The target was the putative RpoE6 RNA polymerase sigma factor from Alphaproteobacteria.

Target sequence: MTPDQFKSEMIALLPRLRRFALSLTRSGPDADDLLQEACTIALQKWEQYDPAQPFDRWMFRVVRNLWVSEVRKRQVRQGQGQVDAQDAPELHAAGSADETLEAKQIRRKVTDLGEELSQPLLLVCAEGYSYREVADLLGIPVGTVMSRIHRARKQLVSGLVSEGAGRS

Starting minibinder sequence: PSREVVEELKRLIRELRRKIRRGEDIRPVLRRIRRILEENRGQIPFLVFAIEDVILEPDGPEVSREQFEEIRREAGGNAFRVFIMI

The predicted pose of the binder on its target:
Amino acid sequence: MTPDQFKSEMIALLPRLRRFALSLTRSGPDADDLLQEACTIALQKWEQYDPAQPFDRWMFRVVRNLWVSEVRKRQVRQGQGQVDAQDAPELHAAGSADETLEAKQIRRKVTDLGEELSQPLLLVCAEGYSYREVADLLGIPVGTVMSRIHRARKQLVSGLVSEGAGRS
Amino acid sequence: PSREVVEELKRLIRELRRKIRRGEDIRPVLRRIRRILEENRGQIPFLVFAIEDVILEPDGPEVSREQFEEIRREAGGNAFRVFIMI
Repeated sequence: MTPDQFKSEMIALLPRLRRFALSLTRSGPDADDLLQEACTIALQKWEQYDPAQPFDRWMFRVVRNLWVSEVRKRQVRQGQGQVDAQDAPELHAAGSADETLEAKQIRRKVTDLGEELSQPLLLVCAEGYSYREVADLLGIPVGTVMSRIHRARKQLVSGLVSEGAGRS
Repeated sequence: PSREVVEELKRLIRELRRKIRRGEDIRPVLRRIRRILEENRGQIPFLVFAIEDVILEPDGPEVSREQFEEIRREAGGNAFRVFIMI
């Protein structure tokens, strides 16, 4: 992998990484800060990246580890109130894909499930993680991953019906 | 959507799970599922709710990385819905 390929792959991964960071931080500015720091670390430590491992898996772990460290720092200082940046009414994805609007609505609903449910569901359903990979990344038992995904699917199905009826 | 569409989608989801577990060719089933979702675009939340019992069945398959990428290619913009359903 060349340095240009490394940067290109990282840039292509940014929308997926940002979605994950937003699910962790629940704040647009905090997600952008987390993502910027993750990219800085990746550029500094890229020689530690094992090419036999998927690059996206390595980057997701970098983001997750940074967030765990940030949460620990916030607990020491007692959290400040979050800014209300998660409800941007106009996300301008310039995609003209035929199903883009509905797909975005579903992804917003996944984010709205809350951290506990959205992270396992997103990793499995959007990123292709196995249950064991999720358990390892998040530091929770495989059975907990499975039960959280089950609950997330149930809440998501119910939430989609309610929103669809309201928006018709 | 019609009861016929709901029952066909339930059958296709179960067939997709079975083919995933067996490593069989999933593209024909994916194309059928994609067609149903595209033909019922305005009713997808209702359709997903109508098959909730199938979606919530235990022991959904683990998808390999190759199968994950194949589903993304074949289902197009419906890929995330497919992952939620299986």

Every structure and binding outcome described here was predicted computationally, and none was measured.

The first mutant carried the binder substitution Gly77Lys, which seemed to leave predicted affinity intact. Gly77 lay in a loop and made no lasting contact with the target, and neither did the lysine. A long, positively charged side chain apparently had room here but found no partner. The starting sequence remained the working design, against which the next mutant was compared.

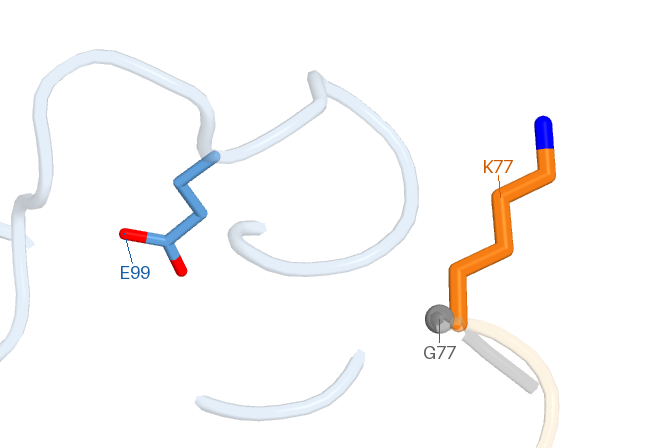
Gly77Lys is shown with target Glu99, with the old residue in gray, the new one in orange and target residues in blue. Dashes in these pictures mark polar contacts in a single prediction; the text counts only contacts that most of the models share.

What Gly77Asn did, basically, was leave predicted binding as it was. Asparagine offers a short amide that can both donate and accept hydrogen bonds, yet it engaged the target no more consistently than glycine had. The working design kept Gly77.

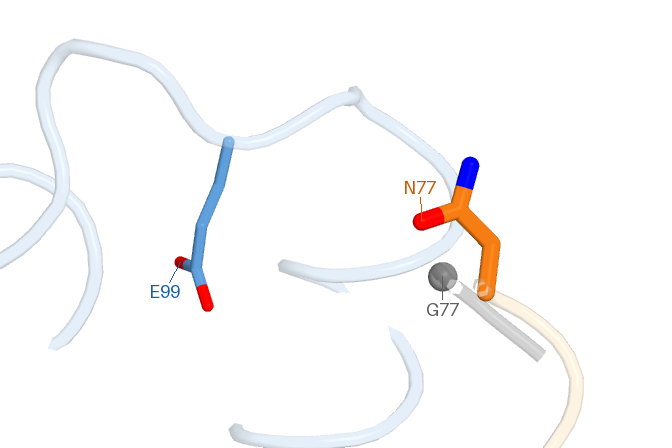
Gly77Asn is shown with target Glu99.

Binding after Arg65Val was predicted to be far weaker. Arg65, on the binder's fourth helix, had formed a salt bridge with target Asp56, despite lying near the positive charge of target Arg57. With valine, the binder could not be placed reliably on the target. A short, uncharged side chain cannot replace that ion pair, which suggested that the attraction was worth more than the neighboring repulsion cost. Arg65 stayed.

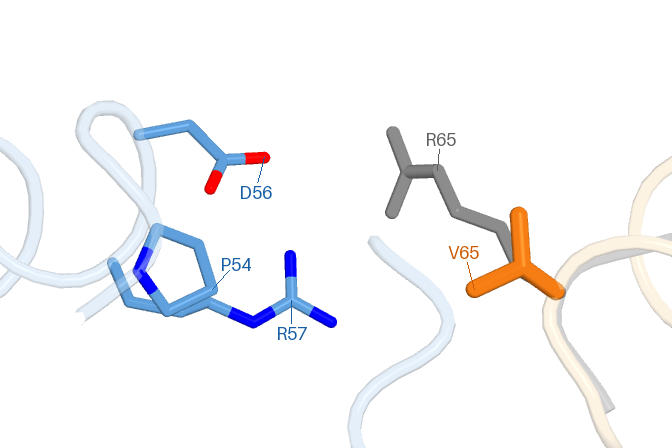
Arg65Val is shown with target Pro54, Asp56 and Arg57.

Per the model, Phe68Leu/Gly76Leu probably lowered affinity for the target sharply. On the binder's fourth helix, Phe68 had rested against target Cys125, Ala126, Glu127 and Gly128, while the binder's loop residue Gly76 had no stable partner. The mutant gave no dependable binding arrangement and was dropped. Losing the flat ring may have mattered, as may restricting a flexible glycine, but the two effects could not be separated.

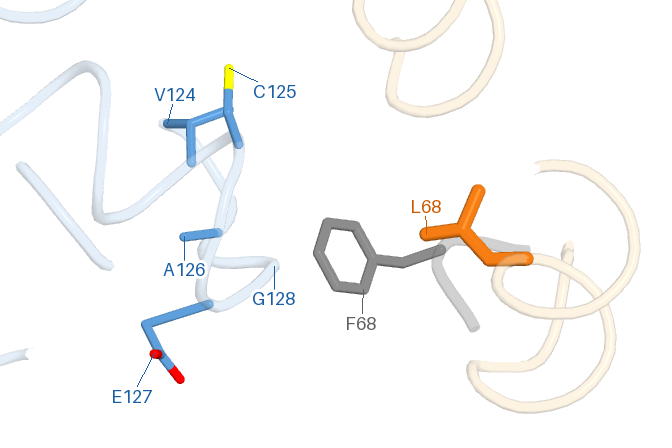
Phe68Leu is shown with the target stretch from Val124 to Gly128.

Glu62His/Gly76Tyr seemed to diminish predicted affinity greatly. Both positions lay in binder loops, where Glu62 had leaned on target Tyr131 and Gly76 had made no persistent contact. No trustworthy complex emerged, and the working design was unchanged. This mutant and the previous one both put a bulky residue in place of Gly76, hinting that the loop needed glycine's small size or backbone freedom, although neither tested that alone.

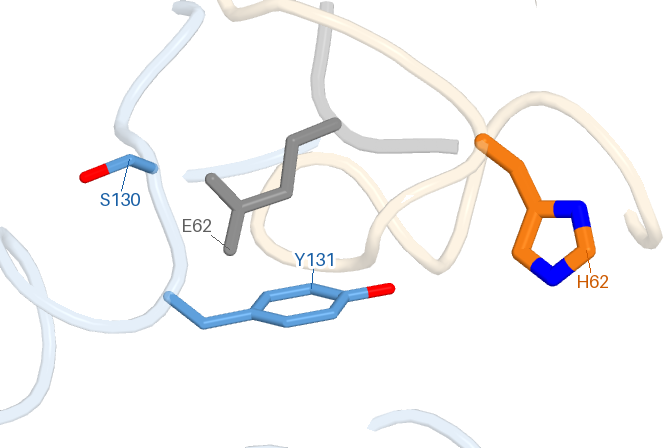
Glu62His is overlaid on the working design's pose, with target Ser130 and Tyr131.

In effect, Ile84Leu left modelled binding where it was. Ile84, on the binder's fifth helix, had touched target Leu156 and made a backbone hydrogen bond to target Arg153. Leucine preserved both interactions and also reached target Leu121. The two side chains are similar in size and hydrophobicity, which probably explained the tolerance, and the added contact brought no evident benefit. Ile84 was retained.

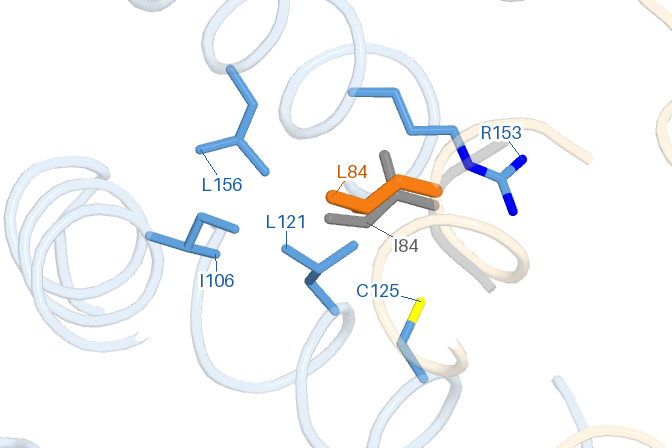
Ile84Leu is shown with target Ile106, Leu121, Cys125, Arg153 and Leu156.

Binding after Phe49Ala was predicted to be stronger. Phe49, on the binder's third helix, had lain against target Val157 and Val161, whereas alanine touched only Val161. The contacts alone did not explain the gain. Perhaps the ring was too bulky for this surface, or alanine's preference for helices steadied the binder. This mutant became the working design.

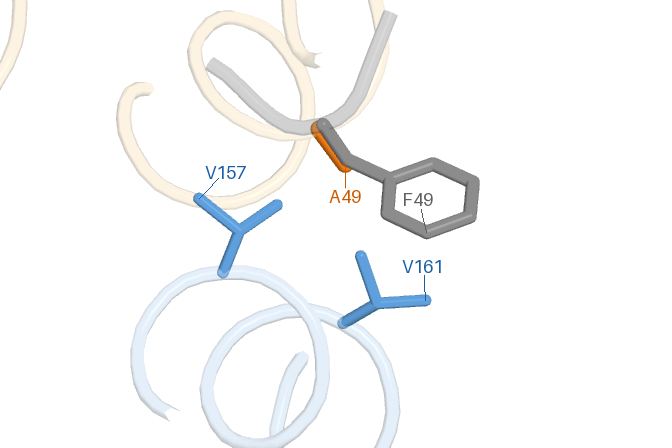
Phe49Ala is shown with target Val157 and Val161.

According to the model, Arg41Tyr/Glu52Phe probably cost a great deal of affinity. The binder's loop residue Arg41 had only grazed target Thr100 and Glu102, while Glu52 on its third helix had rested on target Val157. With both aromatic residues present, the binder's placement became uncertain. Phenylalanine might look like a natural partner for valine, but added bulk or the loss of either charge could have outweighed that match. Neither substitution was kept.

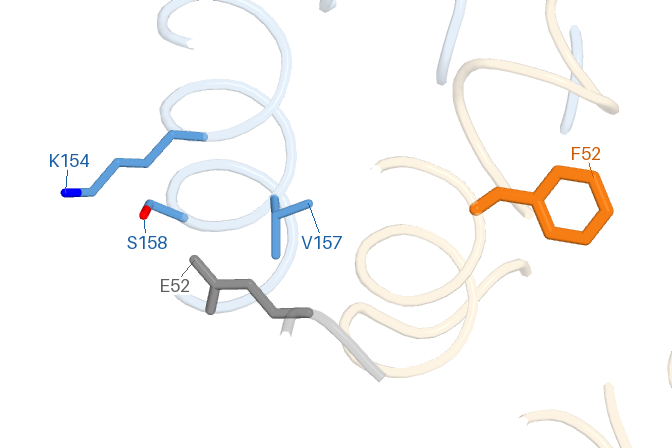
Glu52Phe is overlaid on the working design's pose, with target Lys154, Val157 and Ser158.

Gly77Pro appeared to leave computed affinity about the same. Proline, like glycine, found no regular partner on the target, although elsewhere binder Arg81 lost its contact with target Ile106. This loop position had now accepted a charged, a polar and a rigid residue, suggesting that its side chain contributed little to the interface. The substitution was not carried forward.

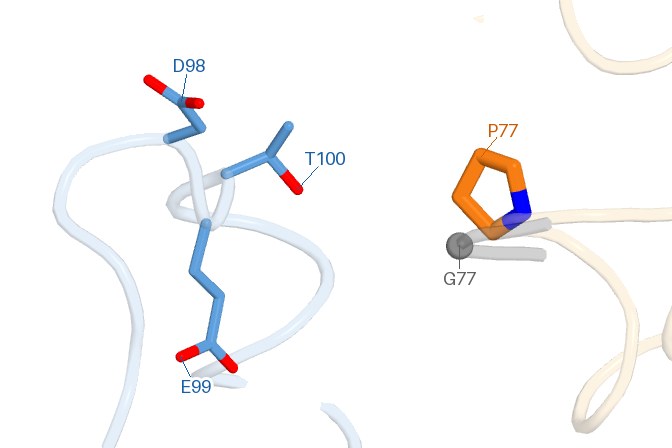
Gly77Pro is shown with target Asp98, Glu99 and Thr100.

What Ala49Lys/Phe83Ala did, on balance, was leave predicted binding unchanged. Lysine touched target Val161, as alanine had. On the binder's fifth helix, Ala83 kept phenylalanine's contact with target Cys125 but lost the backbone hydrogen bond to target Arg153.

The binder also shifted. Its Pro45, Ala79 and Phe80 gained contacts with target Glu102, Ala126 and Leu156, respectively, while its Glu62 left target Tyr131 and its Phe80 left target Val110 and Cys125. These gains and losses may have cancelled out. The working design kept Ala49 and Phe83.

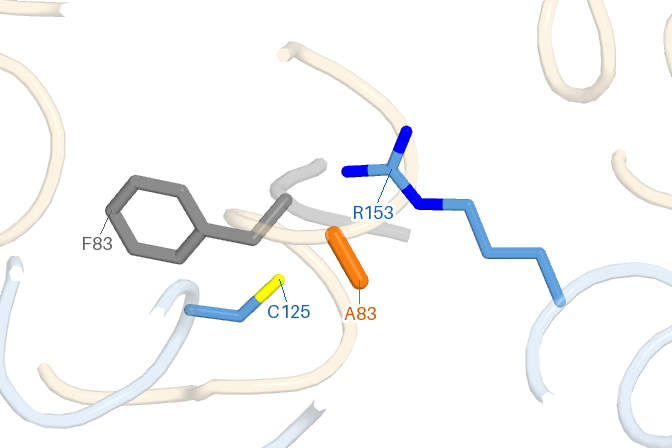
Phe83Ala is shown with target Cys125 and Arg153.

Binding after Phe46Glu/Phe83Met was computed to be stronger. Phe46, on the binder's third helix, had sat against target Gly164 and Ala165, whereas glutamate merely brushed Gly164. Binder Met83 preserved the contact with target Cys125 and the backbone hydrogen bond to target Arg153, and also reached target Val124.

Elsewhere, binder Val48 replaced Pro45 against target Leu160, binder Ile84 gained target Cys125, and binder Arg72 approached the similarly charged target Arg16. Flexible methionine may have fitted the surface better than a rigid ring, but the credit could not be assigned to either substitution. Both entered the working design.

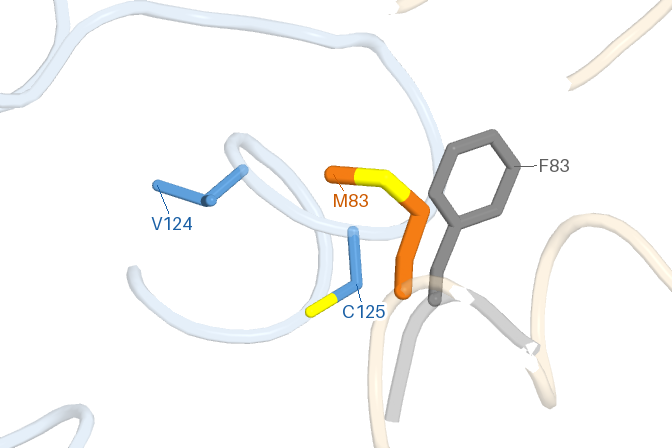
Phe83Met is shown with target Val124 and Cys125.

Per the model, Phe68Thr probably lowered affinity by a wide margin. The binder's phenylalanine had spanned target Ala126, Glu127 and Gly128, but threonine reached only Gly128. Because this substitution came alone, it gave direct evidence that position 68 mattered. A broad ring can cover a stretch containing small residues in a way that a short, branched side chain probably could not. Phe68 stayed.

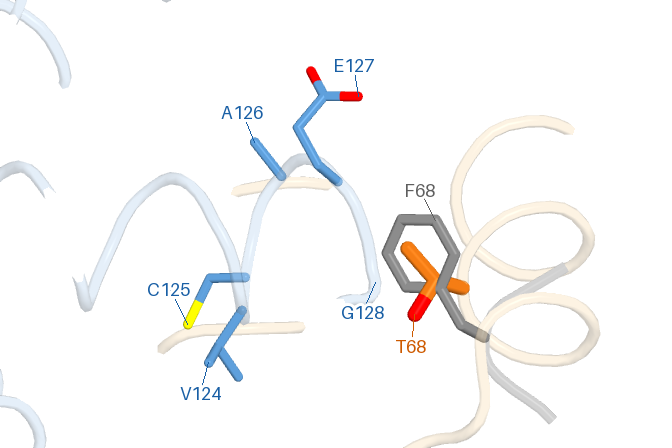
Phe68Thr is shown with the target stretch from Val124 to Gly128.

Leu56Ala/Phe68His seemed to diminish predicted affinity. Leu56, on the binder's third helix, had lain against target Arg153 and Lys154, while alanine scarcely reached target His150. Binder His68 touched target Glu127 and Gly128 and hydrogen-bonded to the backbone of target Cys125 and Ala126, and binder Ile55 gained target Arg153. The new interactions apparently did not repay the lost nonpolar packing, though either substitution could have been responsible. The pair was set aside.

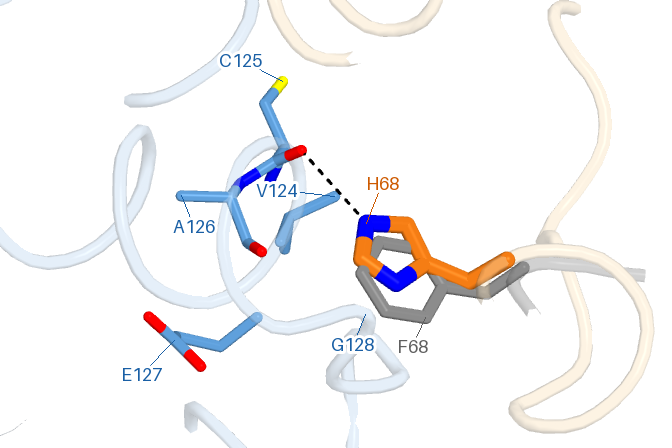
Phe68His is shown with the target stretch from Val124 to Gly128.

What Glu52Lys/Phe80Lys did, basically, was reduce expected binding. Binder position 52 still touched target Val157 despite its reversed charge. Phe80, on the binder's fifth helix, had nestled among target Ile106, Val110, Leu122, Cys125 and Ala126. Lysine gave up all of these and lay near the positive charge of target Arg19. Binder Glu62 and Ile84 also lost target Ser130 and Leu121, respectively. Vacating the hydrophobic patch was the likelier cause, though it was not tested separately, and neither substitution was adopted.

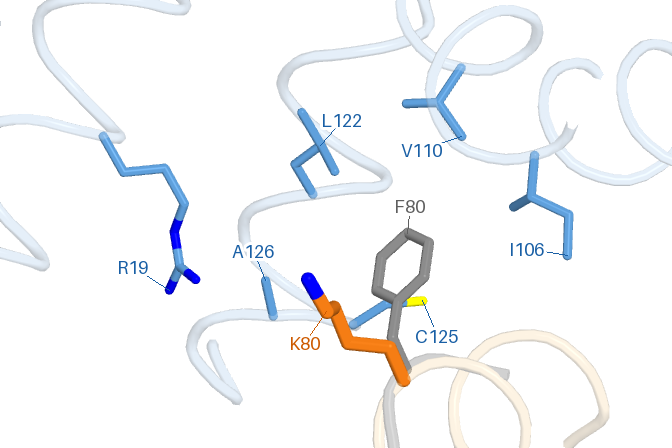
Phe80Lys is shown with target Arg19, Ile106, Val110, Leu122, Cys125 and Ala126.

Binding after Ile86Glu was predicted to be much weaker. Ile86, at the binder's C-terminus, had made only glancing contact with target Arg153, yet the mutant had no convincing docked position. So light a contact did not account for the loss. One possibility was that a charged side chain was poorly tolerated beside the hydrophobic part of the interface. Ile86 was kept.

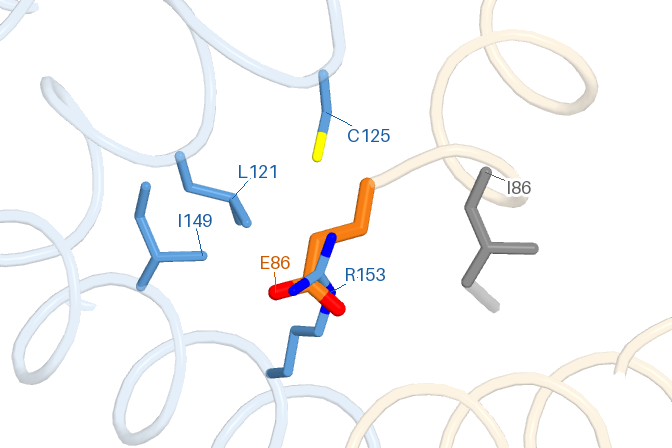
Ile86Glu is overlaid on the working design's pose, with target Leu121, Cys125, Ile149 and Arg153.

In the model, Met83Ala probably lowered affinity severely. Alanine retained the backbone hydrogen bond to target Arg153 but lost methionine's packing against target Val124 and Cys125. Binder Ala49, Glu62 and Phe80 lost target Val161, Tyr131 and Val110, respectively, and binder Arg65 came near the like charge of target Arg16. New contacts from binder Phe68 to target Cys125 and from binder Phe80 to target Leu156 evidently did not compensate, and Met83 stayed.

Alanine had been tolerated here in Ala49Lys/Phe83Ala, where the binder shifted and Ala83 still touched target Cys125. The cost of a small residue therefore seemed to depend on the surrounding sequence and pose.

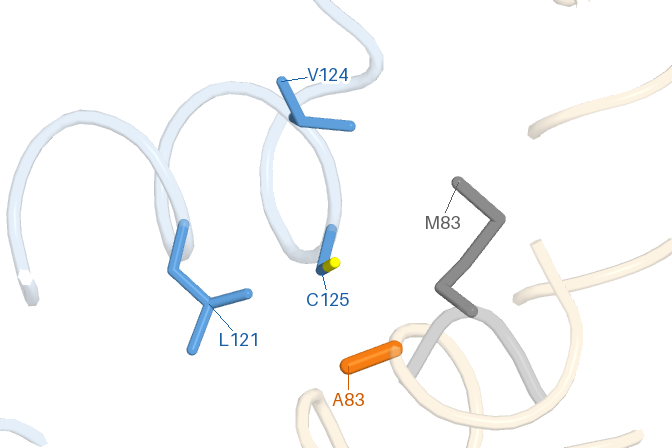
Met83Ala is shown with target Leu121, Val124 and Cys125.

Arg81Ile seemed to enhance predicted affinity. Arg81, on the binder's fifth helix, had formed a salt bridge with target Glu102 in the starting complex, but in the working design it only rested against target Ile106. Isoleucine kept that contact and added target Ala103. Binder Gln43 and Ile44 also gained backbone hydrogen bonds to target Glu102, and binder Ile55 met target Arg153. A compact hydrophobic side chain plausibly suited this nonpolar spot better than an unpaired charge. The substitution was carried forward.

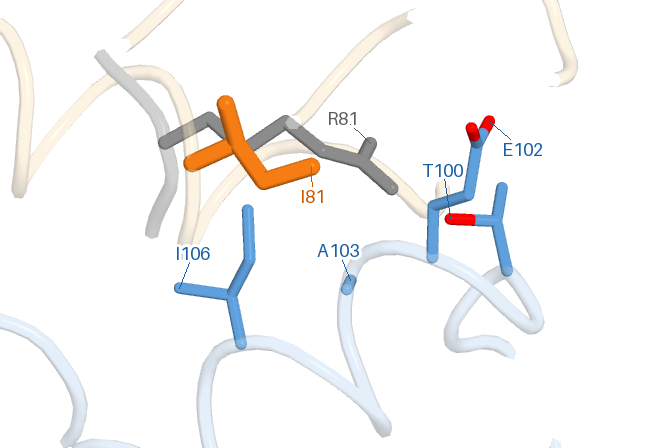
Arg81Ile is shown with target Thr100, Glu102, Ala103 and Ile106.

The best design overall was thus Phe46Glu/Phe49Ala/Arg81Ile/Phe83Met, which was predicted to bind far better than the start and had a confidently modelled interface.

Final sequence: PSREVVEELKRLIRELRRKIRRGEDIRPVLRRIRRILEENRGQIPELVAAIEDVILEPDGPEVSREQFEEIRREAGGNAFIVMIMI

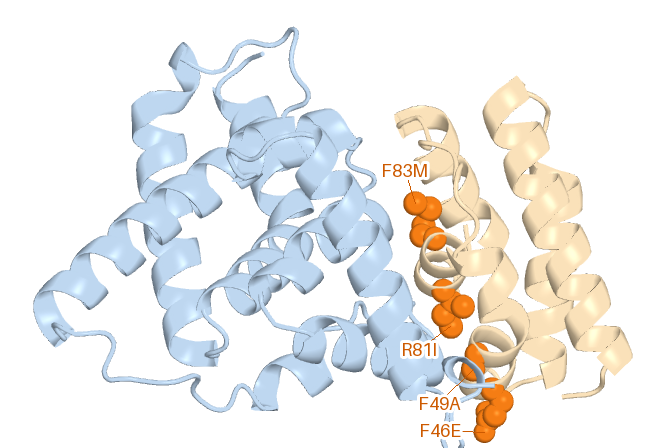
The final complex is shown with the target in pale blue, the binder in pale orange and the side chains that differ from the start as orange spheres.

Taken together, the predictions favored a hydrophobic face on the binder's fifth helix. This meant Phe80 in the patch around target Ile106, Val110 and Leu122, Ile81 against target Ala103 and Ile106, Met83 across target Val124 and Cys125, and isoleucine or leucine at 84 beside target Leu156. Backbone hydrogen bonds from binder positions 83 and 84 to target Arg153 accompanied this packing.

On the binder's fourth helix, they favored phenylalanine at 68 over target Ala126 to Gly128, and arginine at 65 opposite target Asp56. On its third helix, alanine was preferred to phenylalanine at 49, while the support for Glu46 and Leu56 came only from paired substitutions. Binder position 77 accepted every residue tried.

The predictions argued against valine at binder position 65, threonine at 68, glutamate at 86 and trimming Met83 to alanine. Less certainly, because these came in pairs, they also argued against lysine at 80, bulky residues at 76 and aromatic residues at 41 and 52.